Interviewer: This site on a protein tyrosine phosphatase from Flavobacteriaceae mixes charged and oily side chains across helices and loops. How does a nanobody cover such a surface? Here are the sequences, numbered sequentially along each chain without any antibody scheme.

Target: MSEQPSKKEFYRLEDFGIKTILNFRRLKDDAKKAKGTQLQLEHLPLKAAEINEKDIITGLQIINTAQKPILIHCWHGSDRTGVMTAAYRIVFENWSKEDAIKEFRRPEFGYHEKWYPNLVDLLNDLDVTKIRDELGL

Starting nanobody: EVQLVESGGGLVQAGGSLRLFCAASGFTLSKYPTAWLRQAPGKRREWVALIDTYGITYYADSVKDRFTISRDNAKNTVSLQMNSLKPEDTAIYFCAREAEGEPILWGQGTQVTVSS

Predicted complex (target, then binder):
Amino acid sequence: MSEQPSKKEFYRLEDFGIKTILNFRRLKDDAKKAKGTQLQLEHLPLKAAEINEKDIITGLQIINTAQKPILIHCWHGSDRTGVMTAAYRIVFENWSKEDAIKEFRRPEFGYHEKWYPNLVDLLNDLDVTKIRDELGL
Amino acid sequence: EVQLVESGGGLVQAGGSLRLFCAASGFTLSKYPTAWLRQAPGKRREWVALIDTYGITYYADSVKDRFTISRDNAKNTVSLQMNSLKPEDTAIYFCAREAEGEPILWGQGTQVTVSS
């Protein structure tokens, strides 16, 4: 429901142990709200209908190199978070594309497949070897 | 009412293993990020492991490859498998849940003691 985290939310996430937050929205200046925390804010603006393999590589590189724990917070929208999580499963956890897509499609994750069928096509079309090479894996 | 209860702590020799459990009541664990943190005597509480709502896991460098966090949605529990334990792993271990708009929910903790 909330489009932007409050200052309280940033302090709570820091207290929980989060080091990095990855946000897929076009940003307002959240740096002011996070001022006073040690949180690193990583921003990768994505539109669910337009996500491509380069966006996946960029997102996975952020996850790979960021201080952990990194949180991809649900206030980013479920379609974008879900497809990136599926890519993470495939590339870092060696899940089959079939298993990752099955998870992405689980109703509790809120993927709007009717509106964004391109995201499953993207996952099926990922060149996993190329992606791992670009990430130094 | 919402509650987290840790269990599984105890005394173990260095090199041994323990499995900690965190049982939730009053809410569904899988809807929230859950973490294990620990506090050794005289030290600040430090983060150990985290599992997010999608099931992605993260570990502190000091425990990576030795500890595994996992979630059992059917039992509404999160566990921490701790292998190759060292004396420096001695601490009270807490599970915690983060939820938007609410204070962090903490368990009461379970003691882990690793003897040399």

Designer: It has to shield nonpolar groups from water without burying charges that lack a partner. All structures and binding effects here are computed, and none is measured. The starting nanobody has no reliably predicted position on the target. Each step makes one swap in the working design, the best so far, and is compared with it.

Interviewer: What happens with Y58I, in the nanobody's CDR2 loop?

Designer: It gives a predicted loss, so Tyr58 stays. The swap trades a flat ring for a branched aliphatic side chain, but neither version has a dependable pose, so there are no contacts to explain the difference.

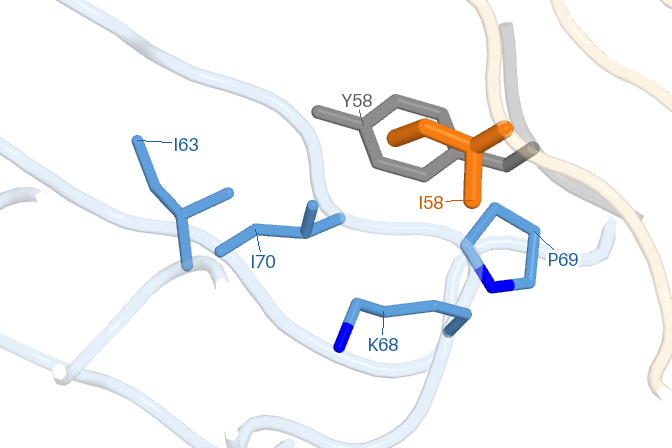
Y58I, with the old side chain in gray, the new one in orange, and target residues Ile63, Lys68, Pro69 and Ile70 in blue. Dashes in these pictures mark polar contacts in a single prediction; the text counts only contacts that most of the models share.

Interviewer: And Y58F, at the same position?

Designer: The modelled interface improves, and this becomes the working design. A credible pose emerges, with Phe58 lying against the target's loop residues Lys68, Pro69 and Ile70. Only the hydroxyl is gone. I infer that this patch welcomes a ring but has little to offer a polar tip, which is costly to pull out of water.

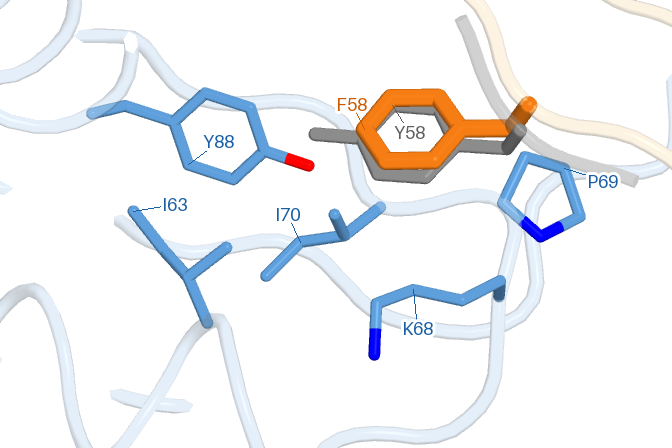
Y58F beside target residues Ile63, Lys68, Pro69, Ile70 and Tyr88.

Interviewer: What does L50F do, also in CDR2?

Designer: Predicted affinity is essentially unchanged. Leu50 rests on the target's Phe16 and Pro69, and phenylalanine keeps both while reaching Ile18. Either nonpolar side chain seems to serve, and the extra reach brings no clear benefit. Leu50 remains.

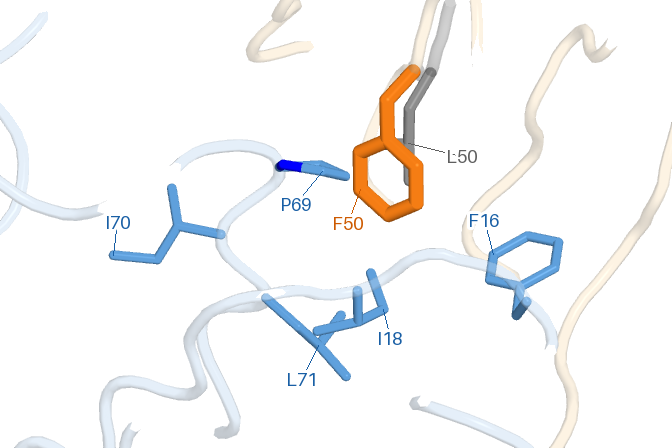
L50F with target residues Phe16, Ile18, Pro69, Ile70 and Leu71.

Interviewer: How about R97M, in CDR3?

Designer: That is a large predicted loss, and it is dropped. Arg97 only grazes the target's Phe16, yet with methionine the nanobody has no reliable placement. So light a contact doesn't explain the result. The charged, hydrogen-bonding end of arginine may help organize the nanobody's own loop.

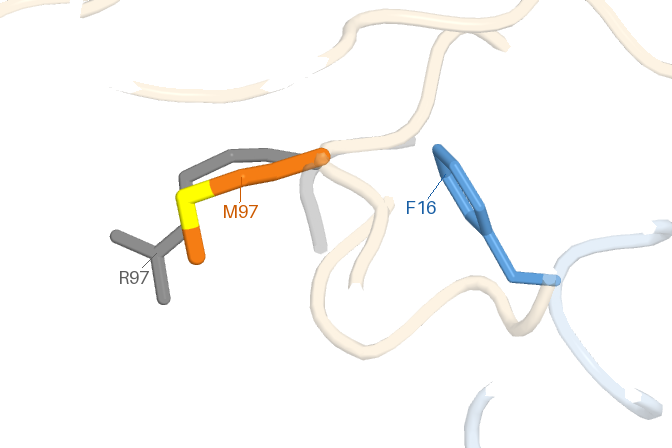
R97M near the target's Phe16, with the variant laid onto the earlier design's pose.

Interviewer: Back in CDR2, what comes of T53L?

Designer: The variant is a poorer predicted binder, so Thr53 is kept. Threonine brushes the target's Phe109, whereas leucine makes no consistent contact. Perhaps the larger, oilier side chain sits exposed or suits the turn less well.

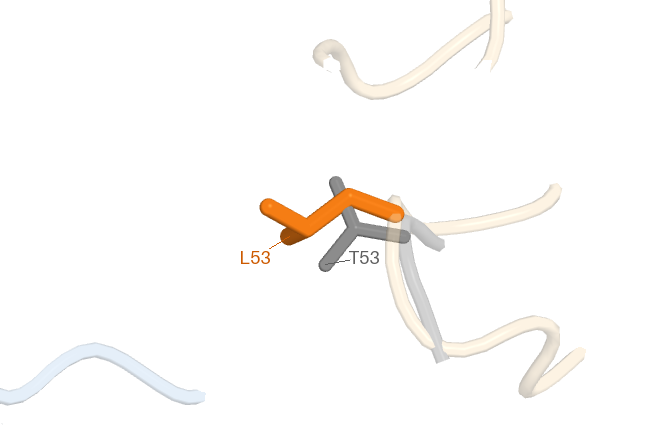
T53L, with no target residue close enough to be drawn.

Interviewer: What about its neighbor, with Y54R?

Designer: The calculation rates it about level with the working design. Tyr54 lies against the target's Thr81, Thr85 and Phe109, with a backbone hydrogen bond to Arg89. Arg54 instead meets the target's Asn118 and forms a salt bridge with Asp121, but in a different pose. We therefore can't conclude that arginine fits where the ring does. Tyr54 stays.

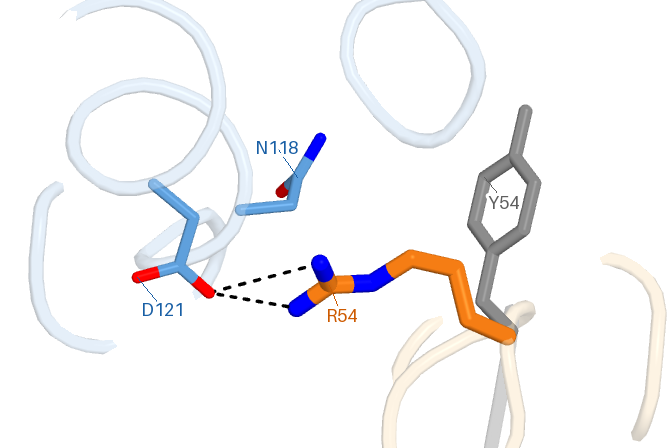
Y54R with target residues Asn118 and Asp121, the old binder laid onto the new pose.

Interviewer: How does I104L fare, in CDR3?

Designer: Predicted affinity is higher, and the swap is carried forward. Ile104 touches the target's Arg12 and Phe16. Leu104 keeps those and adds Asp15 on the same helix, while the nanobody's framework residue Trp47 gains contact with the target's Gly17. Leucine is the same size but branches farther from the backbone, which may let it settle more closely against the helix.

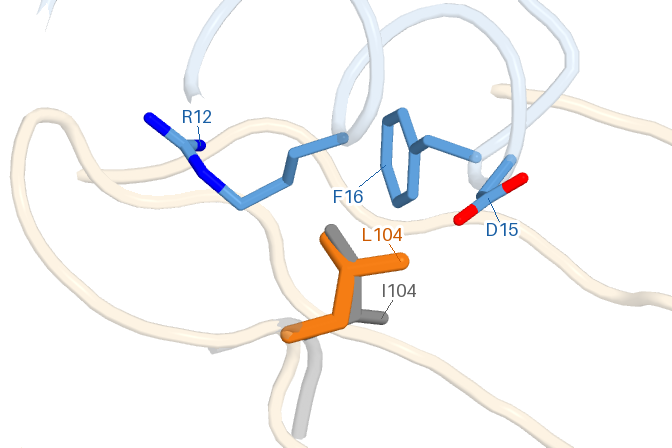
I104L beside target residues Arg12, Asp15 and Phe16.

Interviewer: And L104T there?

Designer: The modelled interface deteriorates sharply. Leucine's packing against the target's Arg12, Asp15 and Phe16 gives way to an uncertain pose. Threonine is shorter and more polar, so it probably covers the phenyl ring and the arginine's carbon chain poorly. Leu104 is retained.

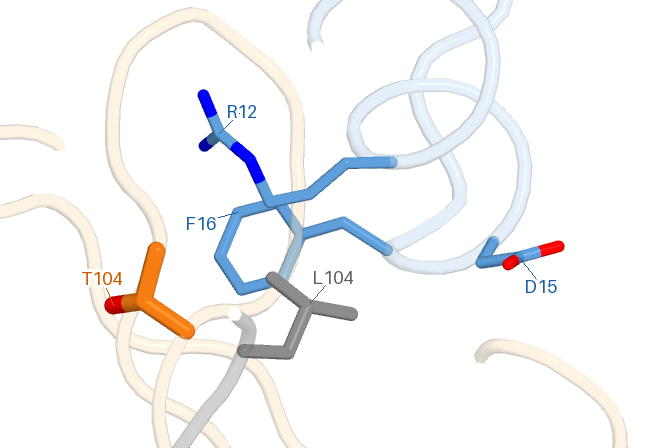
L104T with target residues Arg12, Asp15 and Phe16, the variant laid onto the earlier design's pose.

Interviewer: What is the result of R97V, in CDR3?

Designer: It is strongly disfavored by the calculation and is set aside. Valine skims the target's Phe16 just as arginine does, so the contacts offer no explanation. Like methionine, it lacks arginine's charge and side-chain hydrogen bonds, which could matter within the nanobody.

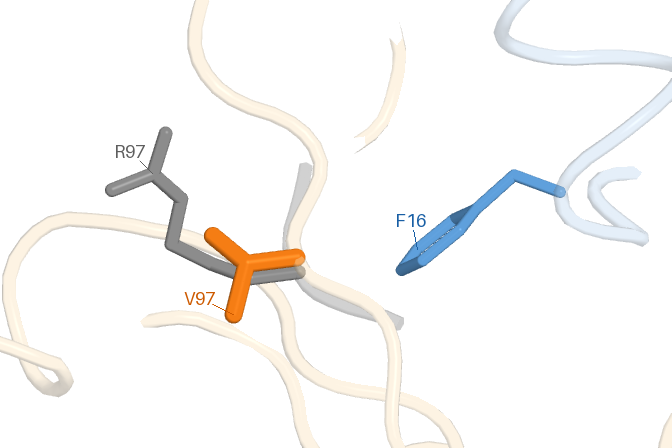
R97V near the target's Phe16.

Interviewer: What does R97M do now that the nanobody carries Leu104?

Designer: Again it brings a large predicted loss. Arginine's glancing contact with the target's Phe16 is replaced by a complex with no trustworthy pose. Arg97 stays, a reminder that a residue can matter while hardly meeting the target.

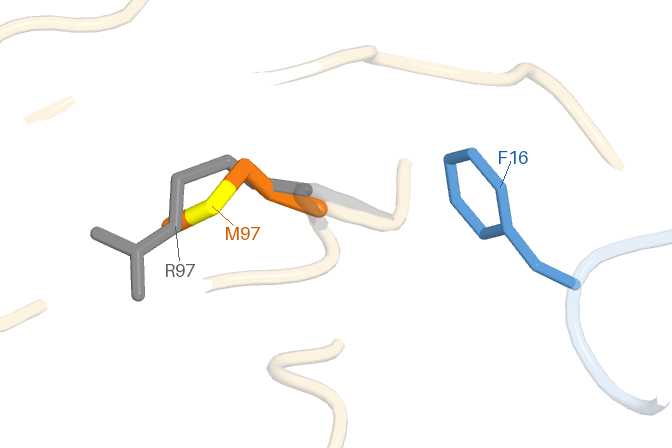
R97M in the Leu104 background, near the target's Phe16.

Interviewer: And A99K, farther along CDR3?

Designer: This makes a better predicted binder, and Lys99 joins the working design. The contacts don't show why. Ala99 makes a backbone hydrogen bond to the target's Arg12, while Lys99 only brushes that residue. A positive charge might balance the glutamate-rich CDR3, but that is conjecture.

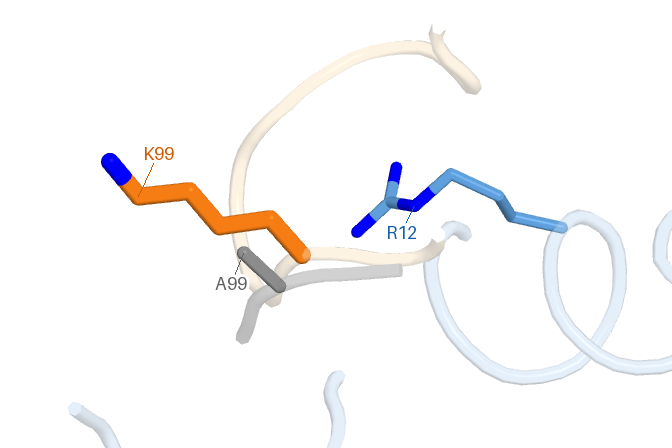
A99K next to the target's Arg12.

Interviewer: What happens in CDR2 with F58L?

Designer: Predicted affinity is much lower, so Phe58 is kept. Its ring spreads over the target's Lys68, Pro69 and Ile70, whereas leucine leaves the pose unresolved. Together with the isoleucine and tyrosine results, this suggests that the patch needs a side chain that is both flat and nonpolar.

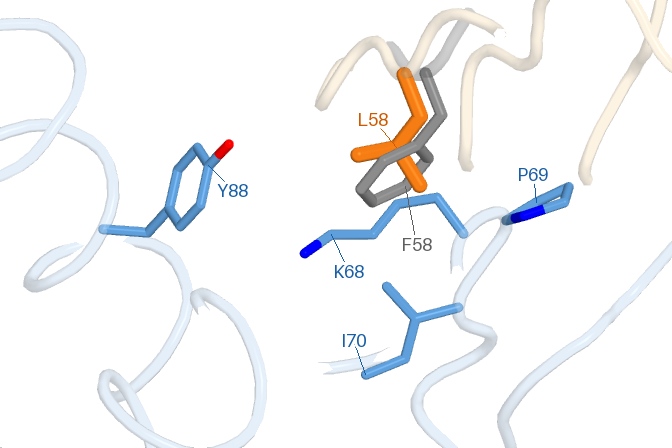
F58L with target residues Lys68, Pro69, Ile70 and Tyr88.

Interviewer: How does L104E turn out?

Designer: It is a far poorer predicted binder and is discarded. Leucine covers the target's Arg12, Asp15 and Phe16, but glutamate yields no convincing pose. Although it could in principle pair with that arginine, it would also put a negative charge beside an aspartate and a nonpolar ring. As with threonine, polarity seems unwelcome.

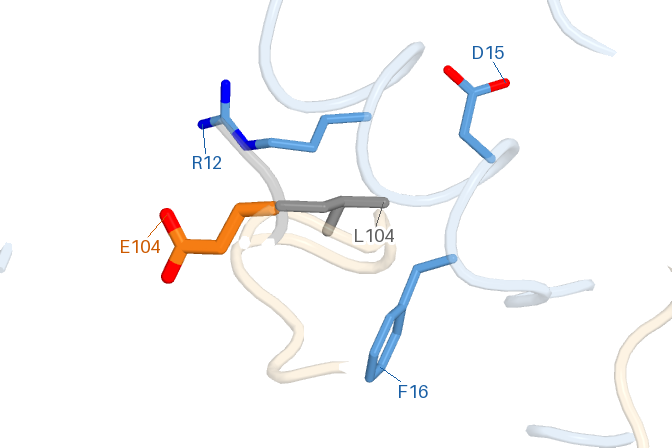
L104E with target residues Arg12, Asp15 and Phe16, the variant laid onto the earlier design's pose.

Interviewer: What about Y54A, in CDR2?

Designer: The predicted loss is large, and Tyr54 remains. Alanine preserves the backbone hydrogen bond to the target's Arg89 and a contact with Phe109, but gives up Thr81, Gly82 and Thr85. The nanobody's Ile56 also loses touch with Arg89. I infer that this pose depends on the ring's bulk, which a methyl group cannot supply. Arginine holds level only with a different pose and other partners.

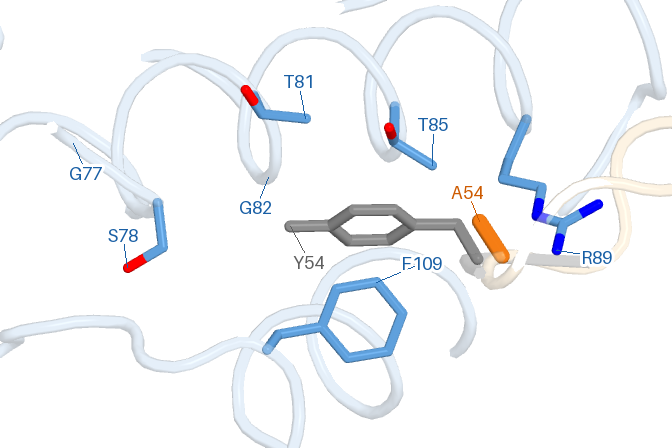
Y54A with target residues including Thr81, Gly82, Thr85, Arg89 and Phe109.

Interviewer: And G101L, in the middle of CDR3?

Designer: The calculation disfavors it, so Gly101 stays. The backbone hydrogen bond to the target's Glu9 survives, but leucine adds no packing. Elsewhere, the nanobody's Ile56 parts from the target's Arg89, and its Leu104 from Arg12. Glycine may allow a bend in the loop that leucine strains.

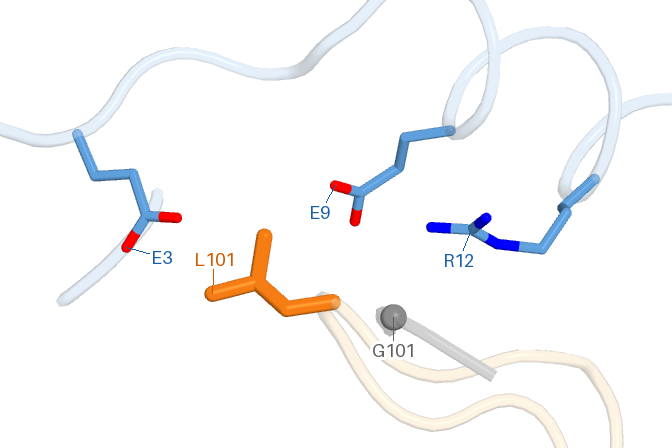
G101L with target residues Glu3, Glu9 and Arg12.

Interviewer: What does E102L do, one position along?

Designer: The modelled interface deteriorates badly, and Glu102 is retained. Its backbone makes a hydrogen bond to the target's Arg12, while the leucine variant has no dependable pose. Leucine has the same backbone groups, so that bond alone doesn't explain it. The negative charge may suit the basic target residues nearby, or help shape the loop.

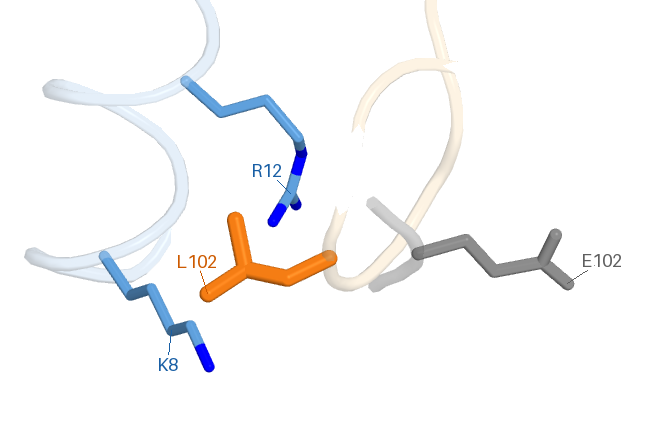
E102L with target residues Lys8 and Arg12, the variant laid onto the earlier design's pose.

Interviewer: How does E98Y fare, also in CDR3?

Designer: It is a predicted gain and enters the working design. Glu98 forms a salt bridge with the target's Arg12 and lies against Leu13 and Phe16. Tyr98 gives up the bridge, keeps Leu13 and Phe16, and both packs against and hydrogen-bonds to the target's Glu9. The nanobody's Ile56 loses its contact with the target's Arg89. A ring probably suits those nonpolar neighbors better than a carboxylate does, while its hydroxyl can serve the nearby acid.

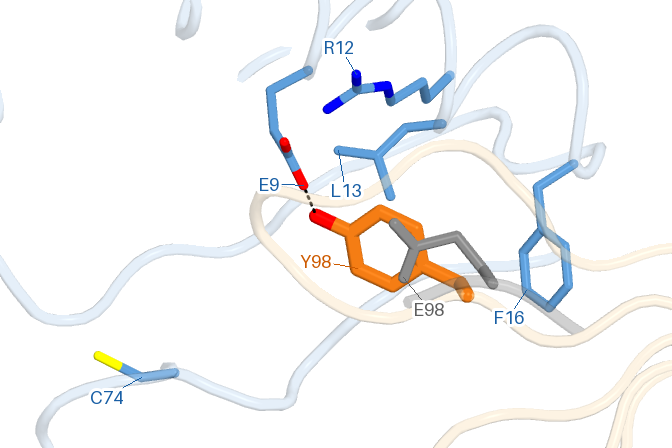
E98Y with target residues Glu9, Arg12, Leu13, Phe16 and Cys74.

Interviewer: Which design comes out best overall?

Designer: The one carrying Y58F+I104L+A99K+E98Y. It is a far better predicted binder than the start, and its interface is modelled with confidence.

Final nanobody: EVQLVESGGGLVQAGGSLRLFCAASGFTLSKYPTAWLRQAPGKRREWVALIDTYGITFYADSVKDRFTISRDNAKNTVSLQMNSLKPEDTAIYFCARYKEGEPLLWGQGTQVTVSS

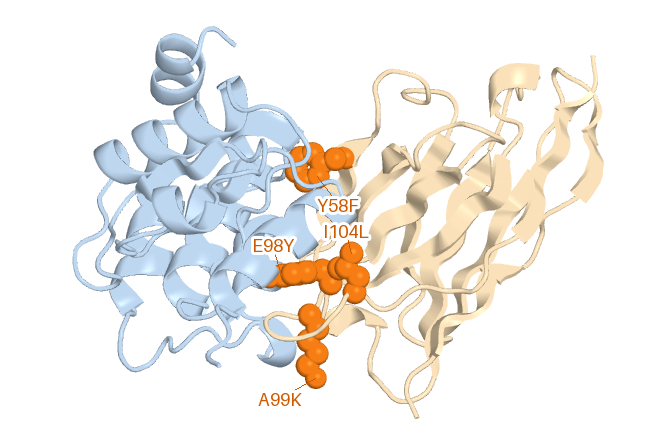
The whole final complex, with the target pale blue, the binder pale orange and side chains that differ from the start as orange spheres.

Interviewer: So what does this target want from a binder?

Designer: The predictions favor a nonpolar cradle around the target's Phe16, formed by the nanobody's Pro33, Ala35, Leu50, Ala96, Tyr98 and Leu104. Leucine is the best residue tried at 104, tyrosine beats glutamate at 98, and position 50 accepts leucine or phenylalanine. Beside this, the target's Lys68 to Ile70 loop prefers a plain aromatic ring at nanobody position 58, with framework Trp47 covering the target's Gly17 and Pro69. The nanobody's Tyr54 supplies bulk against the target's Thr81, Gly82, Thr85 and Phe109, and its Ile56 meets the target's Thr85 and Tyr88.

In CDR3, the predictions favor keeping Gly101 and Glu102, whose backbones bond to the target's Glu9 and Arg12. They also favor the nanobody's Arg97 and Lys99, for reasons the contacts leave open. They disfavor aliphatic side chains or a ring hydroxyl at binder position 58, polar ones at 104, alanine at 54, and oily replacements at 53, 97, 101 and 102.